Designing a minibinder against bacterial ribosomal protein bL21

The target is bL21, a protein of the large subunit of the bacterial ribosome. The site is a patch of beta strands and adjoining loops that offers hydrophobic side chains, several charged residues and an exposed strand edge.

Target sequence: MYAIIETGGKQYRVSPGDVVEVEKLPQEEGAPVTFDRVLLVADGEKVQVGNPFLPGVTVKGTLLGQIKGKKIIVFKYRAKTNYRRKKGHRQRLSRVRIESIEG

Starting binder, 64 residues: EEDFDEIIIAFLKLFGIEILDEIMRRLGIKVSRKDGTLTVSRRELEKNAPEFREEFERRLRERR

All structures and outcomes here come from computer predictions, not from measurements. At the start, the binder's first helix lies across the site, and its second strand pairs with the target's strand edge. Each candidate is compared with the parent sequence, meaning the best design so far, and substitutions are always in the binder.

How should Val40Ala rank against the parent sequence? Above it, in predicted binding. This residue of the second strand keeps its backbone hydrogen bond to target Val47, while binder Leu38 gains contact with target Val49 and binder Glu2 forms a salt bridge with target Arg13. A smaller side chain may let the strands settle together more comfortably. Ala40 is carried forward.

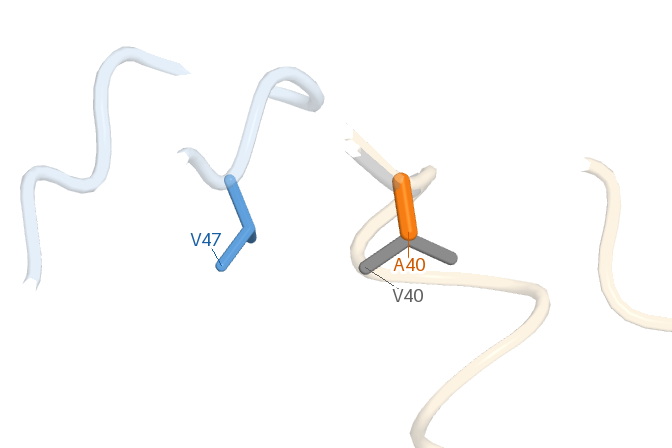
Val40Ala beside target Val47, with the old side chain in gray, the new one in orange and the target in blue. Here and below, any dashes link polar atoms that lie close in one sampled model; the text counts only contacts that most of the models share.

What happens to binding with Leu38Val? It is predicted to weaken. The strand's backbone hydrogen bond to target Val49 survives, but valine loses the packing that leucine makes there. New contacts elsewhere, including a salt bridge from binder Asp5 to target Arg13, do not make up the difference. Valine may be too short for this space, and Leu38 stays.

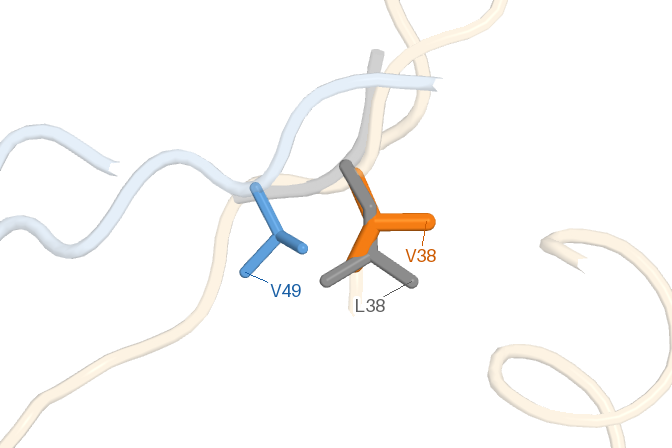
Leu38Val beside target Val49.

How does Asp5Ala/Ile9Val/Thr37Val affect the favorability of binding? It goes up in the prediction. In the first helix, Ala5 rests against target Tyr2 where aspartate made a hydrogen bond, and Val9 still meets target Ile4, Leu39 and Leu40. On the strand, Val37 exchanges target Gly50 for Gln48 and keeps Leu54 and Pro55. Binder Glu6 also gains contact with target Ile4 and a salt bridge to target Arg13. Compact nonpolar residues plausibly suit this largely hydrophobic surface, though none can take sole credit. All three enter the parent sequence.

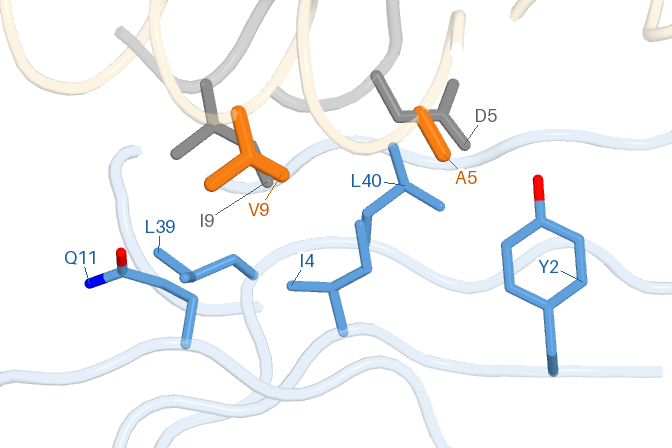
Ile9Val and Asp5Ala with target Tyr2, Ile4, Leu39 and Leu40.

Does binding go down after Gly36Ala/Arg43Ser? Yes, predicted binding falls. Loop residue 36 only grazes target Val49, Gly50 and Asn51 in either form. In the third helix, Ser43 keeps the backbone hydrogen bond to target Glu45 and adds another bond to it, but binder Leu38 loses its packing against target Val49. The loop may need glycine's flexibility, although the two effects cannot be separated. Neither substitution is kept.

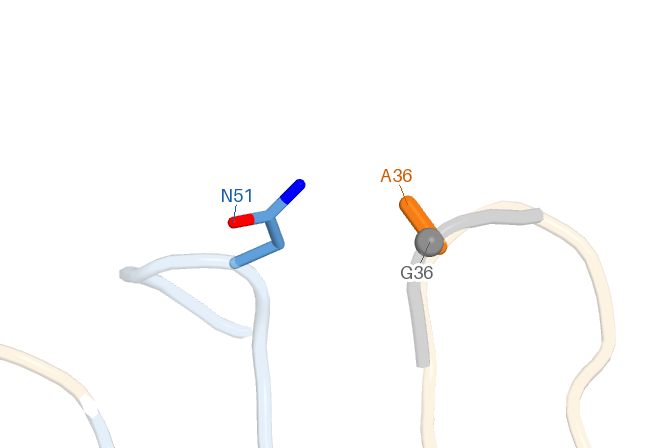
Gly36Ala near target Asn51.

Does Leu12Met/Val31Ala/Leu38Val reduce the binder's hold on the target? Yes, the modelled hold is reduced. Met12, in the first helix, retains target Val49 and Pro52 and adds Gly50, while loop residue 31 makes no lasting contact either way. Val38 again gives up packing with target Val49 and is the likeliest cause, since it also does worse alone. The candidate is dropped.

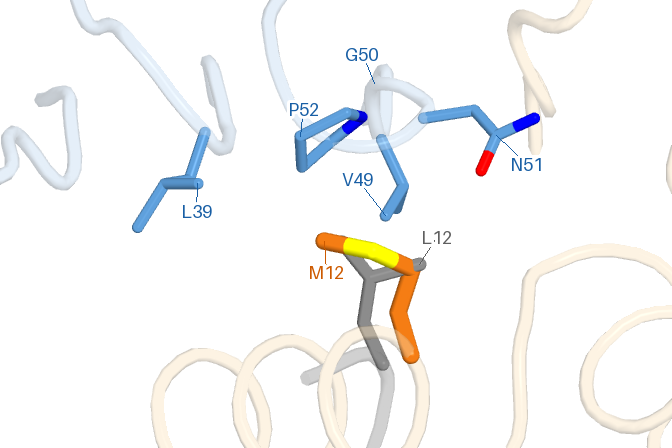
Leu12Met among target Leu39, Val49, Gly50 and Pro52.

Does Glu6Tyr/Ile17His/Arg43Tyr bring stronger binding than the parent sequence? No, binding is expected to weaken. Tyr6 reaches target Gln11 and the backbone of Arg13 but forfeits the salt bridge to that arginine. His17, in the second helix, adds a hydrogen bond to target Asn51, and Tyr43 keeps its backbone bond. Binder Leu12 also loses contact with target Val49. The new hydrogen bonds apparently fail to repay the losses, and the parent sequence stands.

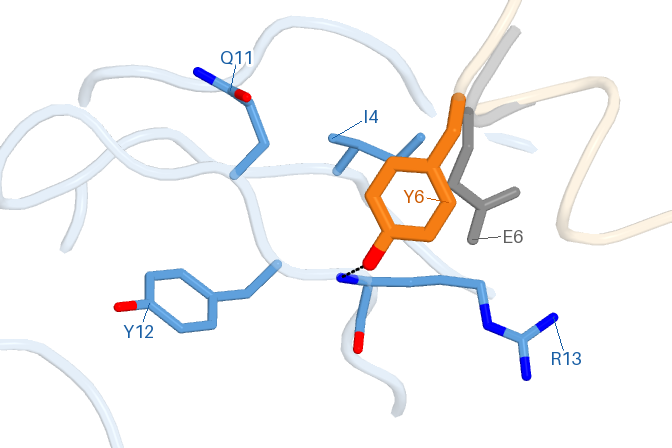
Glu6Tyr with target Ile4, Gln11, Tyr12 and Arg13.

Where does Arg43His rank against the parent sequence? About level in predicted binding. Both residues bond to target Glu45 through their own backbone, which probably explains why this exchange of side chains matters little. Arg43 remains.

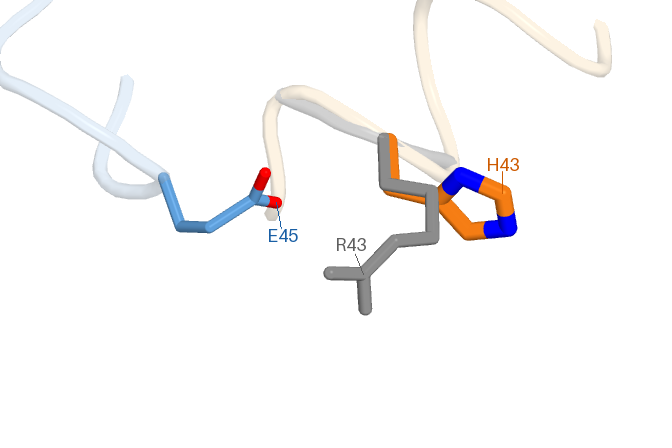
Arg43His beside target Glu45.

What becomes of binding with Thr39Val? It is roughly unchanged in the model. Valine has much the same shape as threonine and leans against target Lys46 from the same strand position, suggesting that the hydroxyl contributes little. The parent sequence keeps Thr39.

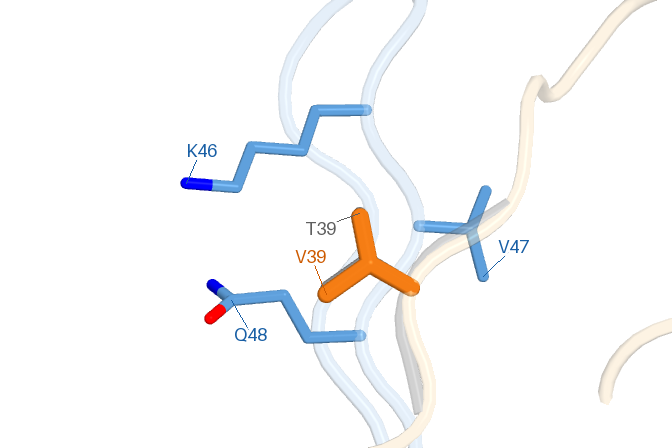
Thr39Val alongside target Lys46, Val47 and Gln48.

How is the favorability of binding affected by Leu20Met/Gly36Tyr/Arg42Ser? It is computed to drop sharply. Residue 20, in the second helix, still only brushes target Val49, and Tyr36 gains a backbone hydrogen bond with target Asn51. In the third helix, Ser42 adds hydrogen bonds to the backbone of target Glu45 and Lys46 but loses arginine's contact with Val47. Binder Glu6 also disengages from target Ile4 and Arg13. Lost packing and charge pairing may outweigh the added bonds, but no single substitution can be blamed. All are discarded.

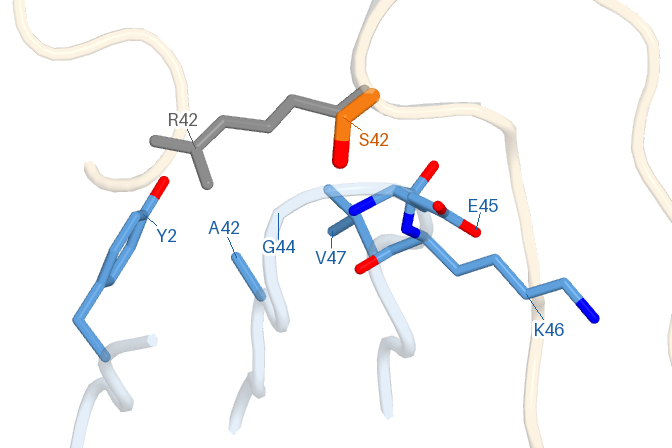
Arg42Ser with target Gly44, Glu45, Lys46 and Val47.

Does binding decline after Glu6Met/Thr39Glu/Arg42Met? No, it is predicted to stay about level. Met6 loses the salt bridge to target Arg13 but touches Ile4 and Gln11, while Glu39 forms a new salt bridge with target Lys46. Met42 preserves the contacts with target Glu45 and Val47, suggesting that length matters more than charge there. Gains and losses may cancel, and the parent sequence is retained.

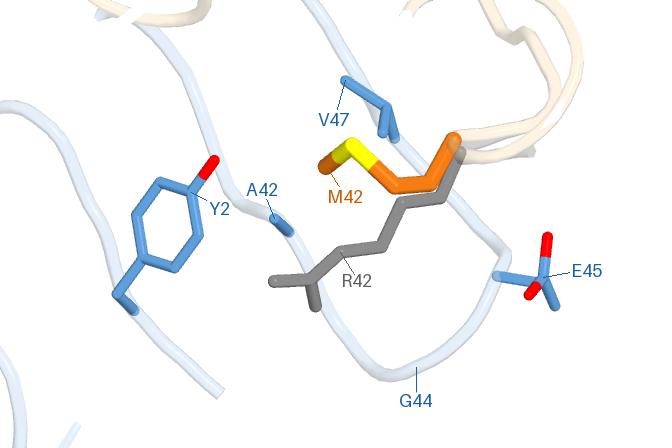
Arg42Met with target Tyr2, Glu45 and Val47.

Does Asp35Glu/Ala40Glu/Leu45Gln loosen the binder's hold? Yes, the predicted hold is far weaker, and the binder can no longer be placed reliably. In the parent sequence, loop residue Asp35 skims target Pro55, while Ala40 and third-helix Leu45 both meet target Val47. Putting charged and polar groups around that valine is a plausible cause, but there are no trustworthy new contacts to confirm it. The candidate is set aside.

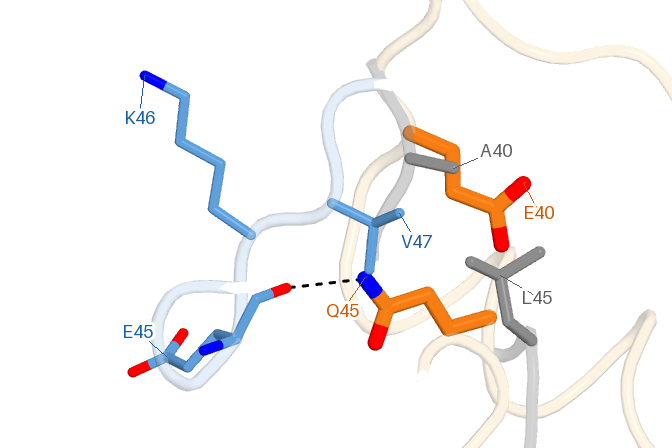
Ala40Glu and Leu45Gln with target Glu45, Lys46 and Val47.

Does Ile17Leu/Arg64Gln give stronger binding than the parent sequence? Yes, stronger binding is predicted. Leu17 keeps contact with target Asn51 and extends to Gly50, although binder Leu38 loses its packing with target Val49. Residue 64, at the chain's end, has no persistent target contact in either form. Leucine's different branching may fit the target loop better, but it is not tested alone. Both substitutions are carried forward.

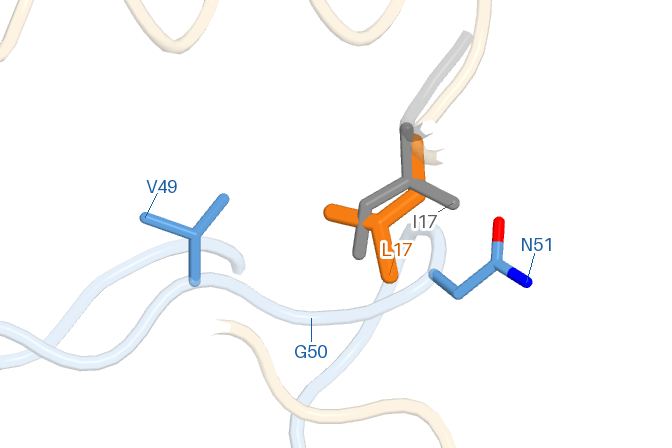
Ile17Leu beside target Val49, Gly50 and Asn51.

How should Ala40Asn rank against this new parent sequence? Below it, in computed binding. The backbone hydrogen bond to target Val47 is unchanged, so the contacts do not explain the decline. Alanine now outperforms both valine and asparagine, which suggests limited room. Ala40 stays.

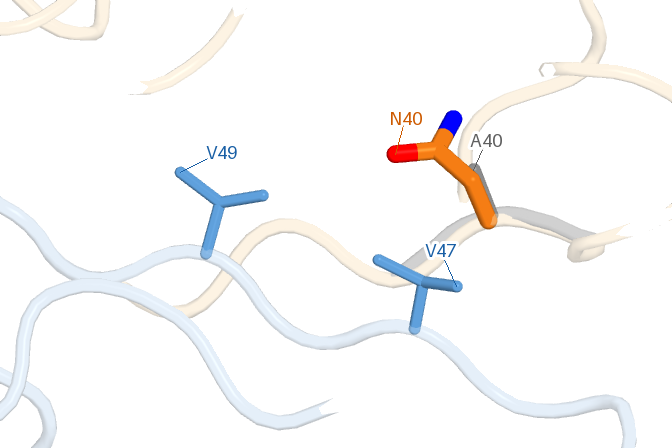
Ala40Asn with target Val47 and Val49.

What happens to binding with Val37Trp/Ser41Lys/Arg43Asn? It gets weaker in the prediction. Trp37 keeps target Leu54 and Pro55 but loses Gln48. Strand residue 41 and helix residue 43 both give up hydrogen bonds to target Glu45. Those losses may outweigh a new backbone bond from binder Gly36 to target Asn51 and the restored packing of binder Leu38. None of the three is adopted.

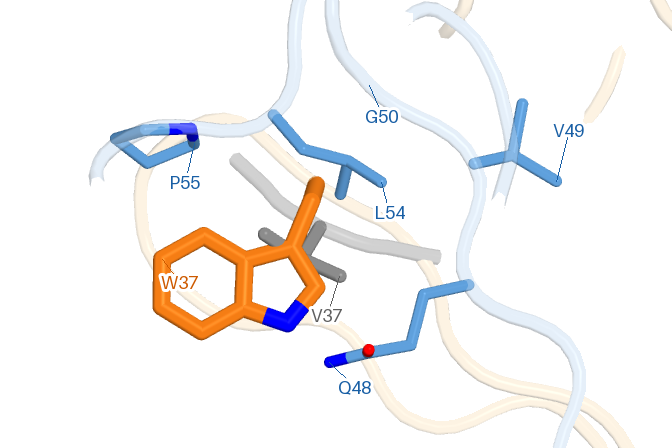
Val37Trp with target Gln48, Leu54 and Pro55.

How does Leu12Met/Lys13Arg change the favorability of binding? It is essentially unaffected in the model. Met12 covers target Val49 and Pro52 as leucine does, and binder Arg13 maintains the first helix's salt bridge to target Glu6 while also touching Pro52. Elsewhere, binder Leu38 regains its packing and binder Ser41 loses its hydrogen bond. The similar chemistry seems to do a similar job, and the parent sequence is unchanged.

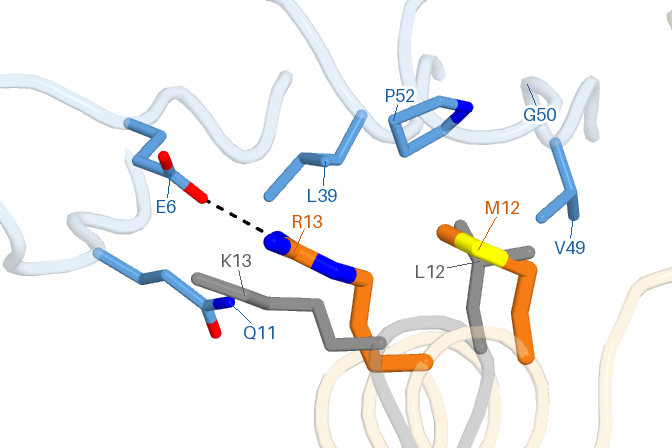
Leu12Met and Lys13Arg with target Glu6, Gln11, Val49 and Pro52.

Does binding go down after Leu38Val/Glu51Ala? Yes, it is expected to. Val38 keeps the backbone bond to target Val49, residue 51 in the third helix has no stable target contact, and binder Glu6 loses touch with target Ile4. Since this parent sequence already lacks Leu38's packing with target Val49, that contact cannot fully explain valine's repeated poor showing. Leucine may also support the binder's own fold, and Glu51Ala could contribute. The candidate is not kept.

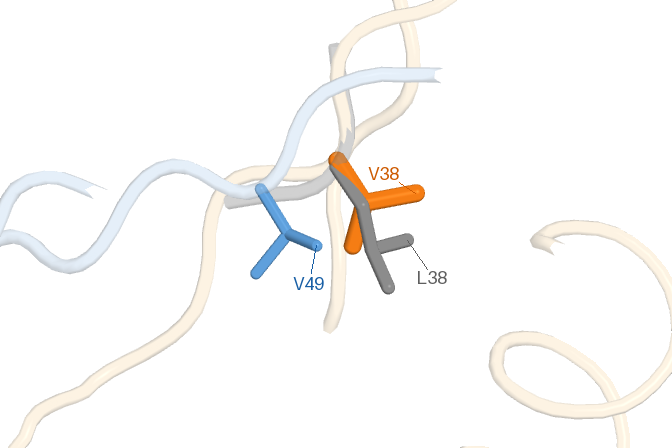
Leu38Val opposite target Val49.

Does Leu17Trp/Val37Phe/Ala40Gln reduce how well the binder holds on? Yes, the modelled hold is greatly reduced, and no dependable bound arrangement emerges. In the parent sequence, Leu17 meets target Gly50 and Asn51, Val37 meets target Gln48, Leu54 and Pro55, and Ala40 pairs with target Val47. Enlarging all three may crowd the interface, though their separate effects are unknown. They are discarded.

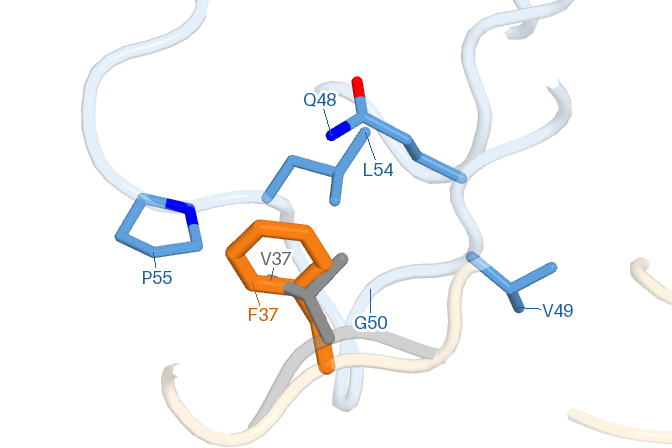
Val37Phe with target Gln48, Gly50, Leu54 and Pro55.

The best design overall carries Asp5Ala/Ile9Val/Ile17Leu/Thr37Val/Val40Ala/Arg64Gln, and its predicted binding is far better than that of the start.

Final sequence: EEDFAEIIVAFLKLFGLEILDEIMRRLGIKVSRKDGVLTASRRELEKNAPEFREEFERRLRERQ

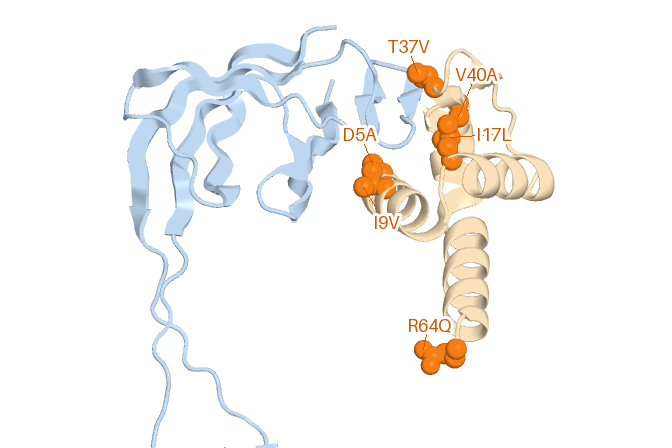
The whole final complex, with the target in pale blue, the binder in pale orange and the side chains that differ from the start as orange spheres.

What does this target want from a binder? The predictions favor backbone pairing of binder residues 38, 40 and 42 with target Val49, Val47 and Glu45. The clearest side-chain preferences are a small alanine at 40 and leucine over valine at 38. Combined substitutions suggest, less firmly, valine at 37, flexible glycine at 36 and a long side chain at 42. Position 39 accepts valine and position 43 accepts histidine.

Around that strand, the favored design covers the target's nonpolar surface with binder Ala5, Ile8, Val9, Leu12 and Leu45, and sets Leu17 against the target loop at Gly50 and Asn51. Binder Glu6 pairs with target Arg13, though this bridge appears replaceable, and a positive residue at binder position 13 pairs with target Glu6. The predictions argue against larger or polar residues at 40, and against combinations that put bulky aromatics at 17, 36 or 37, make position 45 polar, or add hydrogen bonds while giving up existing packing.